# Side-chain changes in a nanobody designed against a DUF5318 protein

The target was a DUF5318 domain-containing protein from Actinomycetota.

Target sequence: MSGDFSRSGNTSELASIDYLLAKKSLLREYKAGQIAKHELCDAHPDLIRAAKSIGMPSGELCEVCGSGDIVHVSYAFGPKLPSHGRCISGSDELARLRATVSQFTCYVVEVCPECHWNHLVRQF

Starting nanobody (VHH), numbered sequentially along the chain: QVQLVESGGGLVQAGGSLRLSCAASGSIFSIISMGWYRQAPGKQREVVATSNEGGYTDYADSVKGRFTISRDNDKNTVDLQMNNLKPEDTADYYCRALVIGETLRWRSYWGQGTQVTVSS

Predicted structure:
Amino acid sequence: MSGDFSRSGNTSELASIDYLLAKKSLLREYKAGQIAKHELCDAHPDLIRAAKSIGMPSGELCEVCGSGDIVHVSYAFGPKLPSHGRCISGSDELARLRATVSQFTCYVVEVCPECHWNHLVRQF
Amino acid sequence: QVQLVESGGGLVQAGGSLRLSCAASGSIFSIISMGWYRQAPGKQREVVATSNEGGYTDYADSVKGRFTISRDNDKNTVDLQMNNLKPEDTADYYCRALVIGETLRWRSYWGQGTQVTVSS
């Protein structure tokens, strides 16, 4: 998979990448028995803590365990931001960040706090 | 699967220097942050230095001016140049990386550690 974010003629303010198709492909392999659950449900404890404390509800159930409520955790990286990333607690904080920091990359990660499934959803 | 391997530790006299290196390998889409932590006997693990994908670095106050972190994105390595070493720098040093794997999962990984001993 190419990670090239630049394209001729693109005038978008933020280059963004959506990983929904990659997620669906991975989940198909899991459901076909080609990947074990423990290989997917491997979220680090720091991410699980963030998901439980400031995770934003997605409205979707976890496709791996079938019972956990998926949340999103967002991390921003850039000039004048912490080197381990600023964990974004809501849309108001994201809006303030956009207004006060000239350049940053935001990674949005979906997490199941119950079974610890995790996957990158998008970045911008 | 991602692995972190540290090297460069050892025994050195006070005032001396060591260079630690950590290499990340495996199924990596992106390495967001890499850094060094240390743990002395009987103490909590503490951050020493970190470097993120944008090249920004942070240092613990106790090592500022003496330690320099550097990152090579082509080799997926992070190095810690440690100068003017003191006995209180004696610890196990651990590499940590925040990684997005090729299956697009968001994870932190730790190395096994490398011992640094500074004799007085």
């Amino acid at each position: 998979m190419s990670g090239d974010f630049s394209r001729s003629g693109n005038t978008s303010e933020l280059a963004s990448i959506d990983y929904l198709l990659a997620k669906k492909s991975l989940l198909r392999e899991y459901k076909a028995g080609q990947i074990a659950k423990h290989e997917l449900c491997d979220a680090h404890p720091d991410l699980i803590r963030a998901a439980k404390s400031i995770g934003m509800p997605s409205g979707e159930l976890c496709e791996v365990c079938g019972s956990g409520d998926i949340v999103h955790v967002s991390y921003a990286f850039g000039p004048k931001l912490p080197s381990h990333g600023r964990c974004i607690s809501g849309s108001d904080e994201l809006a303030r960040l956009r207004a006060t920091v000239s350049q940053f990359t935001c990674y949005v990660v979906e997490v199941c706090p119950e079974c610890h499934w995790n996957h990158l959803v998008r970045q911008f | 699967q991602v692995q972190l391997v540290e090297s460069g530790g050892g025994l050195v006299q006070a005032g001396g220097s060591l260079r630690l290196s950590c290499a990340a390998s495996g199924s990596i889409f992106s390495i967001i942050s890499m850094g060094w932590y240390r743990q002395a006997p009987g103490k909590q693990r503490e951050v020493v230095a970190t470097s993120n994908e944008g090249g920004y670095t942070d240092y613990a106050d106790s090592v500022k001016g003496r330690f320099t972190i550097s990152r090579d994105n082509d080799k997926n390595t992070v190095d810690l140049q440690m100068n003017n070493l003191k006995p209180e720098d004696t610890a196990d040093y651990y590499c940590r990386a925040l990684v997005i794997g090729e299956t697009l999962r968001w994870r932190s990984y730790w190395g096994q550690g490398t011992q640094v001993t500074v004799s007085s």

All structures and binding effects were computed, and none was measured experimentally.

## T50→R/N52→E

In the starting design, the first reference, CDR2 residues T50 and N52 lay against target S83, with T50 hydrogen-bonded to it. Bearing T50→R/N52→E, the binder was predicted to bind less strongly. No reliable pose emerged, but two long, charged side chains may have been hard to fit beside this target loop.

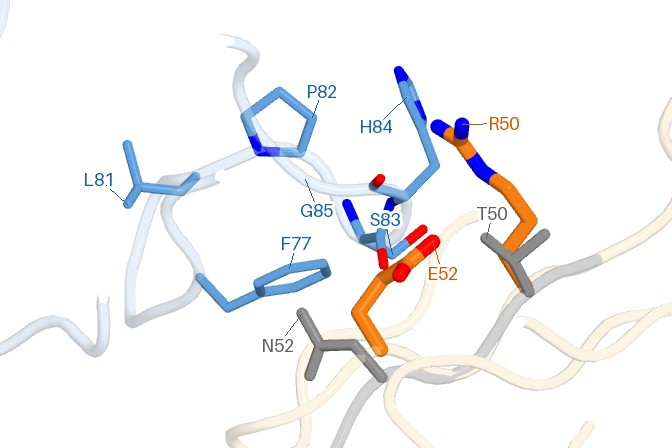
T50→R/N52→E overlaid on the reference pose near target P82, S83 and H84, with old side chains gray, new ones orange and target residues blue. In every panel, a dashed line is a polar contact in that particular model; the discussion ignores those that don't recur across predictions.

## I100→D

Binder I100, in CDR3, contacted target Y107 and L120. The binder with I100→D underperformed the reference in the prediction. Its placement was uncertain, although a carboxylate would probably lose hydration without compensation against these largely nonpolar side chains.

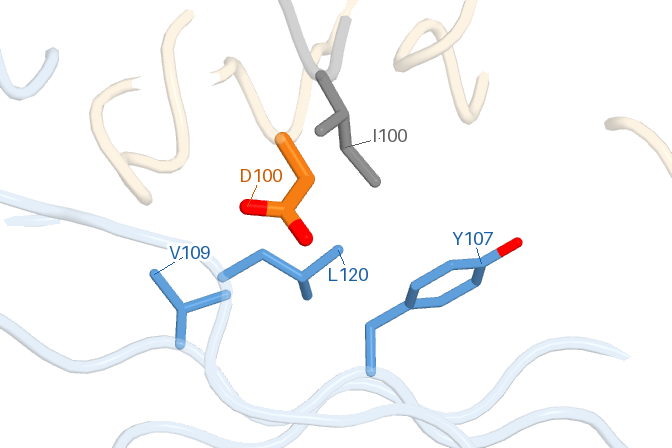
I100→D overlaid on the reference pose near target Y107, V109 and L120.

## I32→Y/S33→N

In CDR1, I32 touched target F77 and Y107, and S33 hydrogen-bonded to the backbone of target S83. Predicted binding of the I32→Y/S33→N variant was impaired. The complex could not be modelled with confidence. Both replacements were larger, so either might have crowded the site.

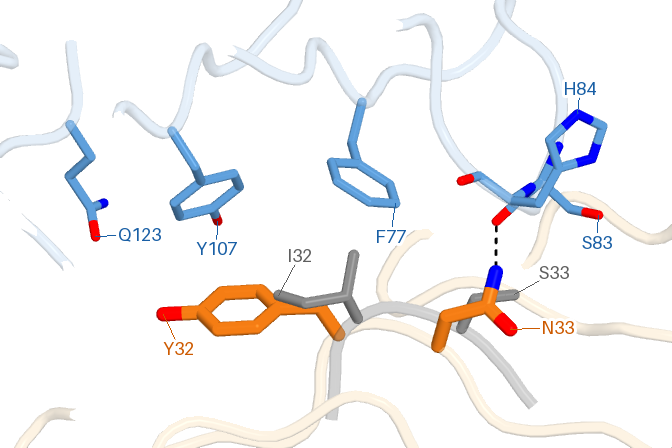
I32→Y/S33→N with target F77, S83 and Y107.

## R96→S/L104→F

Binder R96 had no consistent target contact, whereas L104 touched target Y19 and H119 and shared a backbone hydrogen bond with L120. With R96→S/L104→F, the binder was expected to bind about as strongly as before, and the pair was not kept. No dependable pose was available to explain this tolerance.

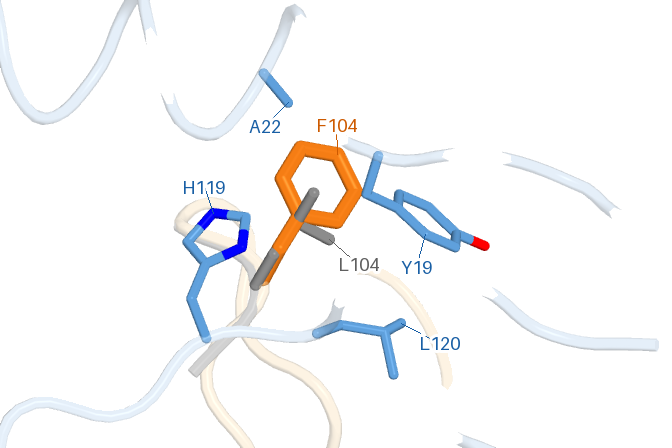
L104→F with target Y19, A22, H119 and L120.

## L104→Q

The same binder leucine, beside target Y19 and H119, was changed alone. The binder with L104→Q roughly matched the reference in computed binding and was not adopted. Its contacts were uncertain, but the result suggested that this position did not strictly require a hydrophobic side chain.

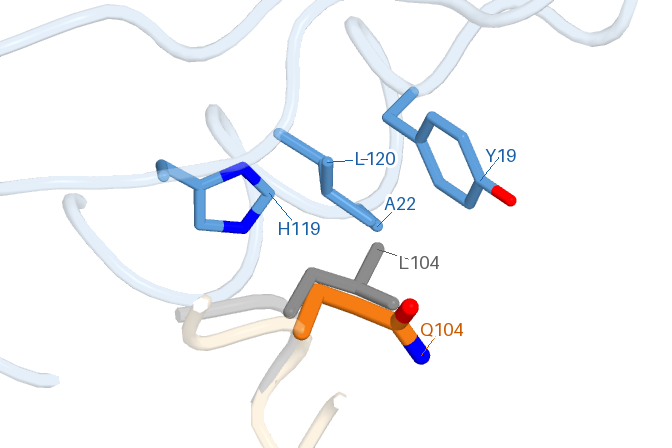
L104→Q with target Y19, A22, H119 and L120.

## S108→R

Binder S108, in CDR3, only grazed target H44. In modelled binding, the S108→R variant was essentially unchanged, and the starting design remained the reference. The arginine formed a salt bridge with target D46, whose benefit may have been offset by the cost of desolvating and ordering a flexible side chain.

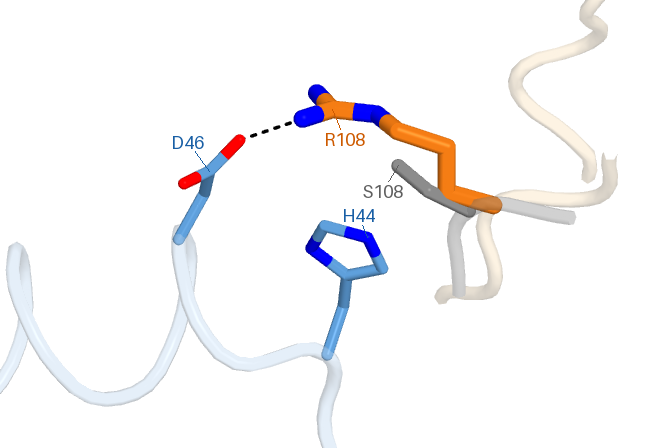
S108→R with target H44 and D46.

## I32→L/W106→M

Binder I32 and W106 both contacted target F77 and Y107. W106 also reached target Y75 and V109, and its backbone hydrogen-bonded to N118. Bearing I32→L/W106→M, the binder was predicted to bind far more strongly, and it became the reference.

L32 preserved the isoleucine's contacts, while M106 kept the backbone bond but lay against target H44 and L47. Binder N52 and E53 gained contact with target F77, and N52 bonded to the P82 backbone. Replacing the bulky indole may have let CDR2 settle closer, although neither change was tested alone.

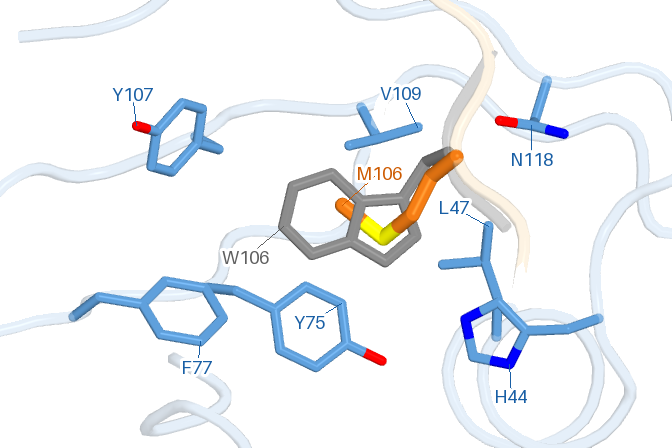
W106→M with target H44, L47, Y75, F77 and Y107.

## R105→Q

Binder R105 formed a salt bridge with target D42, hydrogen-bonded to the E39 backbone and touched L40, W117, N118 and H119. The binder with R105→Q was computed to outbind the reference and replaced it.

Q105 bonded to the backbone of target L40 and still touched L40 and N118. In CDR2, D58 gained hydrogen bonds to target S83 and Y56 reached target G78. Binder N52 lost its bonds to the target L81 and P82 backbones, and E53 left target F77. A shorter, neutral amide may have satisfied the target backbone at a lower desolvation cost.

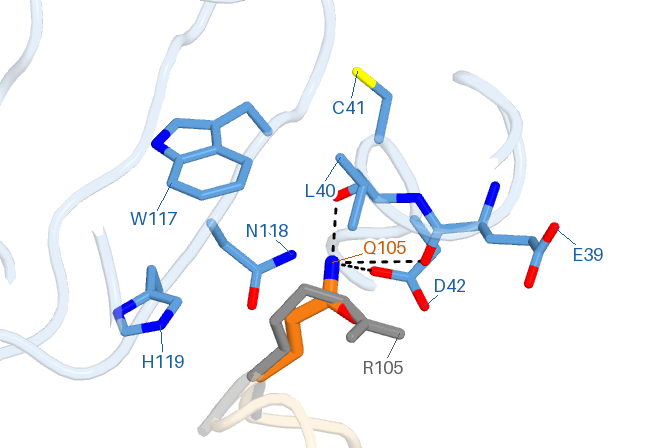
R105→Q with target E39, L40, D42 and N118.

## S30→E

Binder S30, in CDR1, made no persistent target contact. Predicted binding of the S30→E variant was about the same, and the change was not retained. E30 hydrogen-bonded to target Y107, perhaps merely replacing a bond to water.

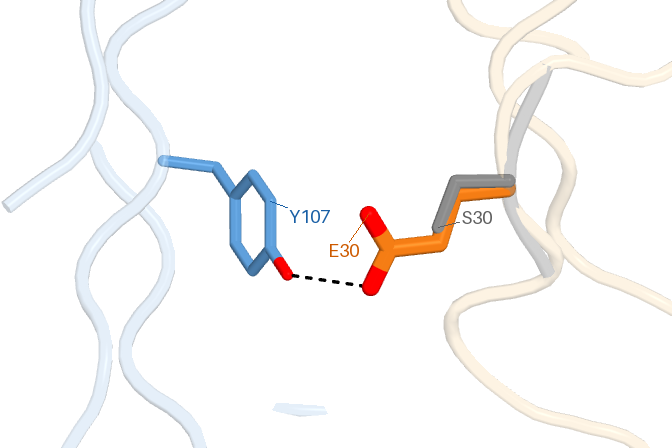
S30→E with target Y107.

## G54→E

Binder G54, in CDR2, also lacked a regular target partner. Carrying G54→E, the binder bound with similar strength in the model, so the reference stood. E54 hydrogen-bonded to target T105 while binder N52 lost contact with target F77, and these effects may have cancelled.

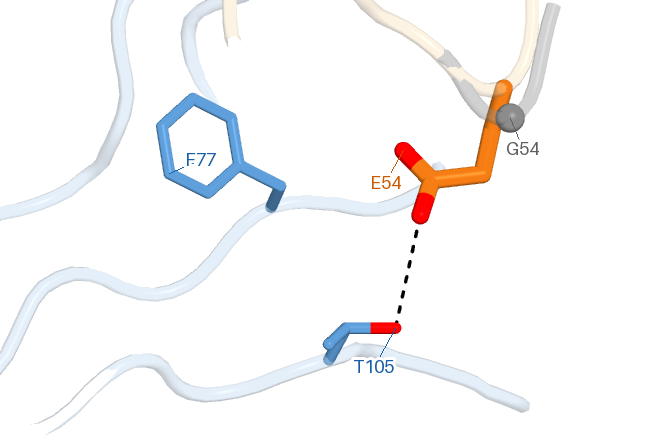
G54→E with target F77 and T105.

## L104→W/S108→Y

Binder L104 rested against target Y19 and H119, and S108 against target H44. The binder with L104→W/S108→Y fell far below the reference in predicted binding.

Both positions kept their contacts, and W104 added packing against target A22 and L120. Binder N52 gained bonds to the target G78, L81 and P82 backbones, but D58 lost its bonds to target S83 and Y56 left target G78. The added bulk may have shifted the binder unfavorably, though the contacts did not clearly explain so large a loss.

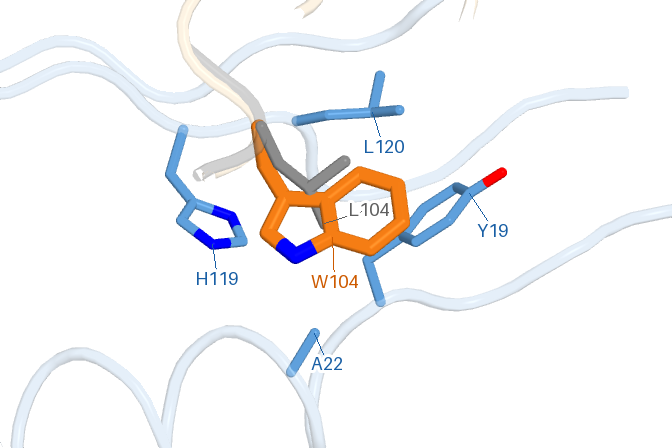
L104→W with target Y19, A22, H119 and L120.

## D58→F/M106→E

Binder D58 hydrogen-bonded to target S83, and M106, in this reference, touched target Y75 and V109. Computed binding of the D58→F/M106→E variant was severely impaired. No trustworthy pose was obtained. Phenylalanine could not supply the aspartate's side-chain hydrogen bonds, and glutamate brought charge to a nonpolar patch, so either could have contributed.

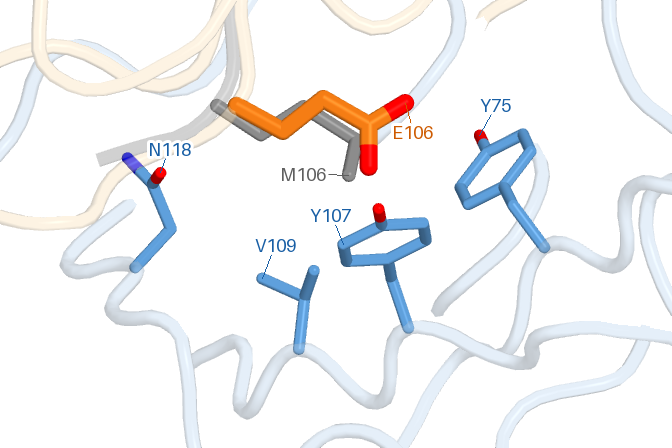
M106→E overlaid on the reference pose near target Y75, Y107, V109 and N118.

## Y56→A

Binder Y56 lay against target G78 and P79. Bearing Y56→A, the binder was predicted to bind more strongly, and the change was carried forward. A56 still touched target P79, while binder N52 regained its bond to the target P82 backbone and E53 returned to target F77. A methyl group probably let CDR2 fit this loop better than the aromatic ring had.

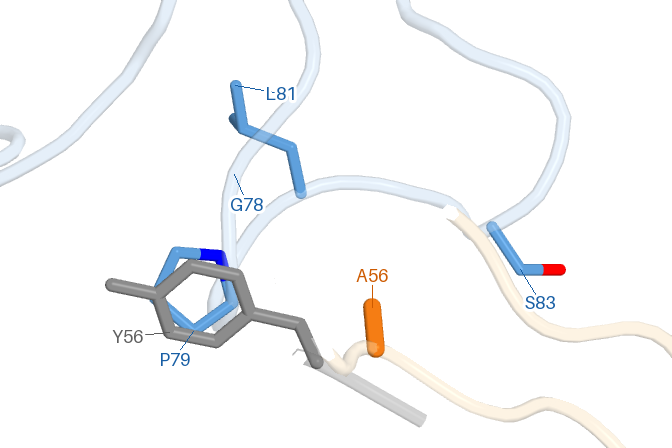
Y56→A with target G78, P79, L81 and S83.

## S30→E/L104→G

Binder S30 now brushed target Y107, and L104 contacted target Y19, H119 and L120. The binder with S30→E/L104→G was predicted to underperform the reference.

G104 retained only the backbone bond to target L120. E30 bonded to target Y107, against which binder E53 no longer packed. Because S30→E had been neutral in the previous reference, lost packing or added flexibility at position 104 was the likelier cause.

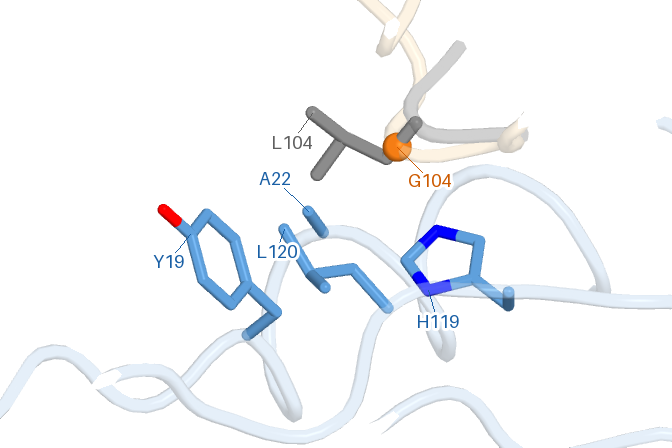
L104→G with target Y19, A22, H119 and L120.

## S51→D/D58→S

Binder S51 made marginal contact with target S83, whose backbone and side chain both bonded to binder D58. In modelled binding, the S51→D/D58→S variant was impaired.

D51 had no stable partner, and S58 kept only a bond to the target S83 side chain. Binder N52 gained a bond to that residue's backbone, but E53 left target F77. Serine may have been too short to replace aspartate, although the new charge at position 51 could also have mattered.

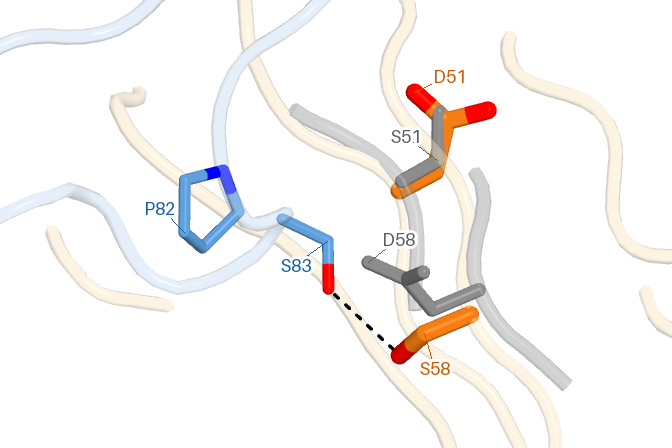
S51→D/D58→S with target P82 and S83.

## L98→H/T103→E

In CDR3, L98 touched target H44, while T103 touched target L26 and bonded through its backbone to H119. With L98→H/T103→E, the binder was expected to bind less strongly.

E103 kept the threonine's contacts, but H98 scarcely reached target H44, and binder S33 lost its bond to target S83. Poorer packing at position 98 or a charge beside target L26 could have been responsible.

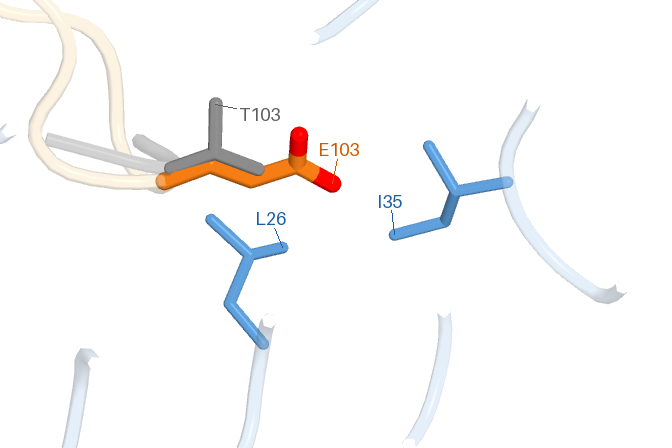
T103→E with target L26 and I35.

## S51→H/M106→L

Binder S51 lightly contacted target S83, and M106 sat against target L47 and Y75 with its backbone bonded to N118. The binder with S51→H/M106→L approximately matched the reference in the prediction and did not replace it. Both positions kept their contacts, suggesting that leucine could fill much the same nonpolar space as methionine.

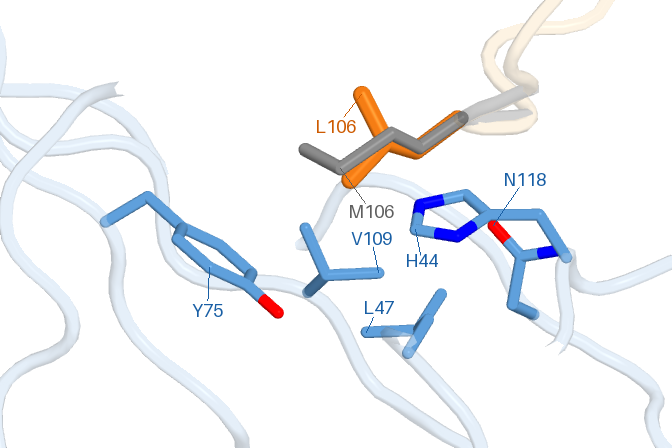
M106→L with target L47, Y75, V109 and N118.

## The best design and what the predictions favored

The best design carried I32→L/Y56→A/R105→Q/W106→M and was predicted to bind far more strongly than the starting nanobody.

Final sequence: QVQLVESGGGLVQAGGSLRLSCAASGSIFSILSMGWYRQAPGKQREVVATSNEGGATDYADSVKGRFTISRDNDKNTVDLQMNNLKPEDTADYYCRALVIGETLQMRSYWGQGTQVTVSS

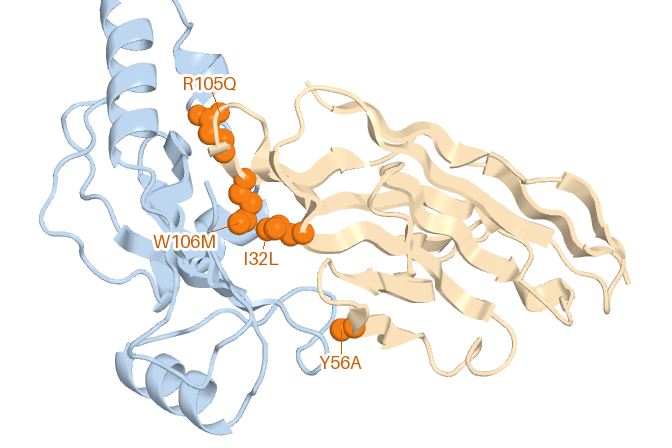
The final complex, with the target pale blue, the binder pale orange and side chains differing from the start as orange spheres.

The predictions favored medium-sized aliphatic residues on the target's nonpolar surfaces: binder L32 against F77 and Y107, I100 against Y107 and L120, L98 against H44, and methionine or leucine at 106 against L47 and Y75. The backbone of binder residues 103, 104 and 106 anchored CDR3 to target N118 through L120. Leucine suited position 104, and glutamine was preferred to arginine at 105.

Along the target loop from G78 to S83, the predictions favored compact binder side chains, with alanine at 56 and hydrogen bonds from S33, T50, N52 and D58. They disfavored aspartate at 100. Paired changes also argued, less directly, against acidic residues at 103 or 106, glycine or tryptophan at 104, and bulky replacements for the partners of target S83. Extra polar contacts from binder positions 30, 54 and 108 brought no predicted gain.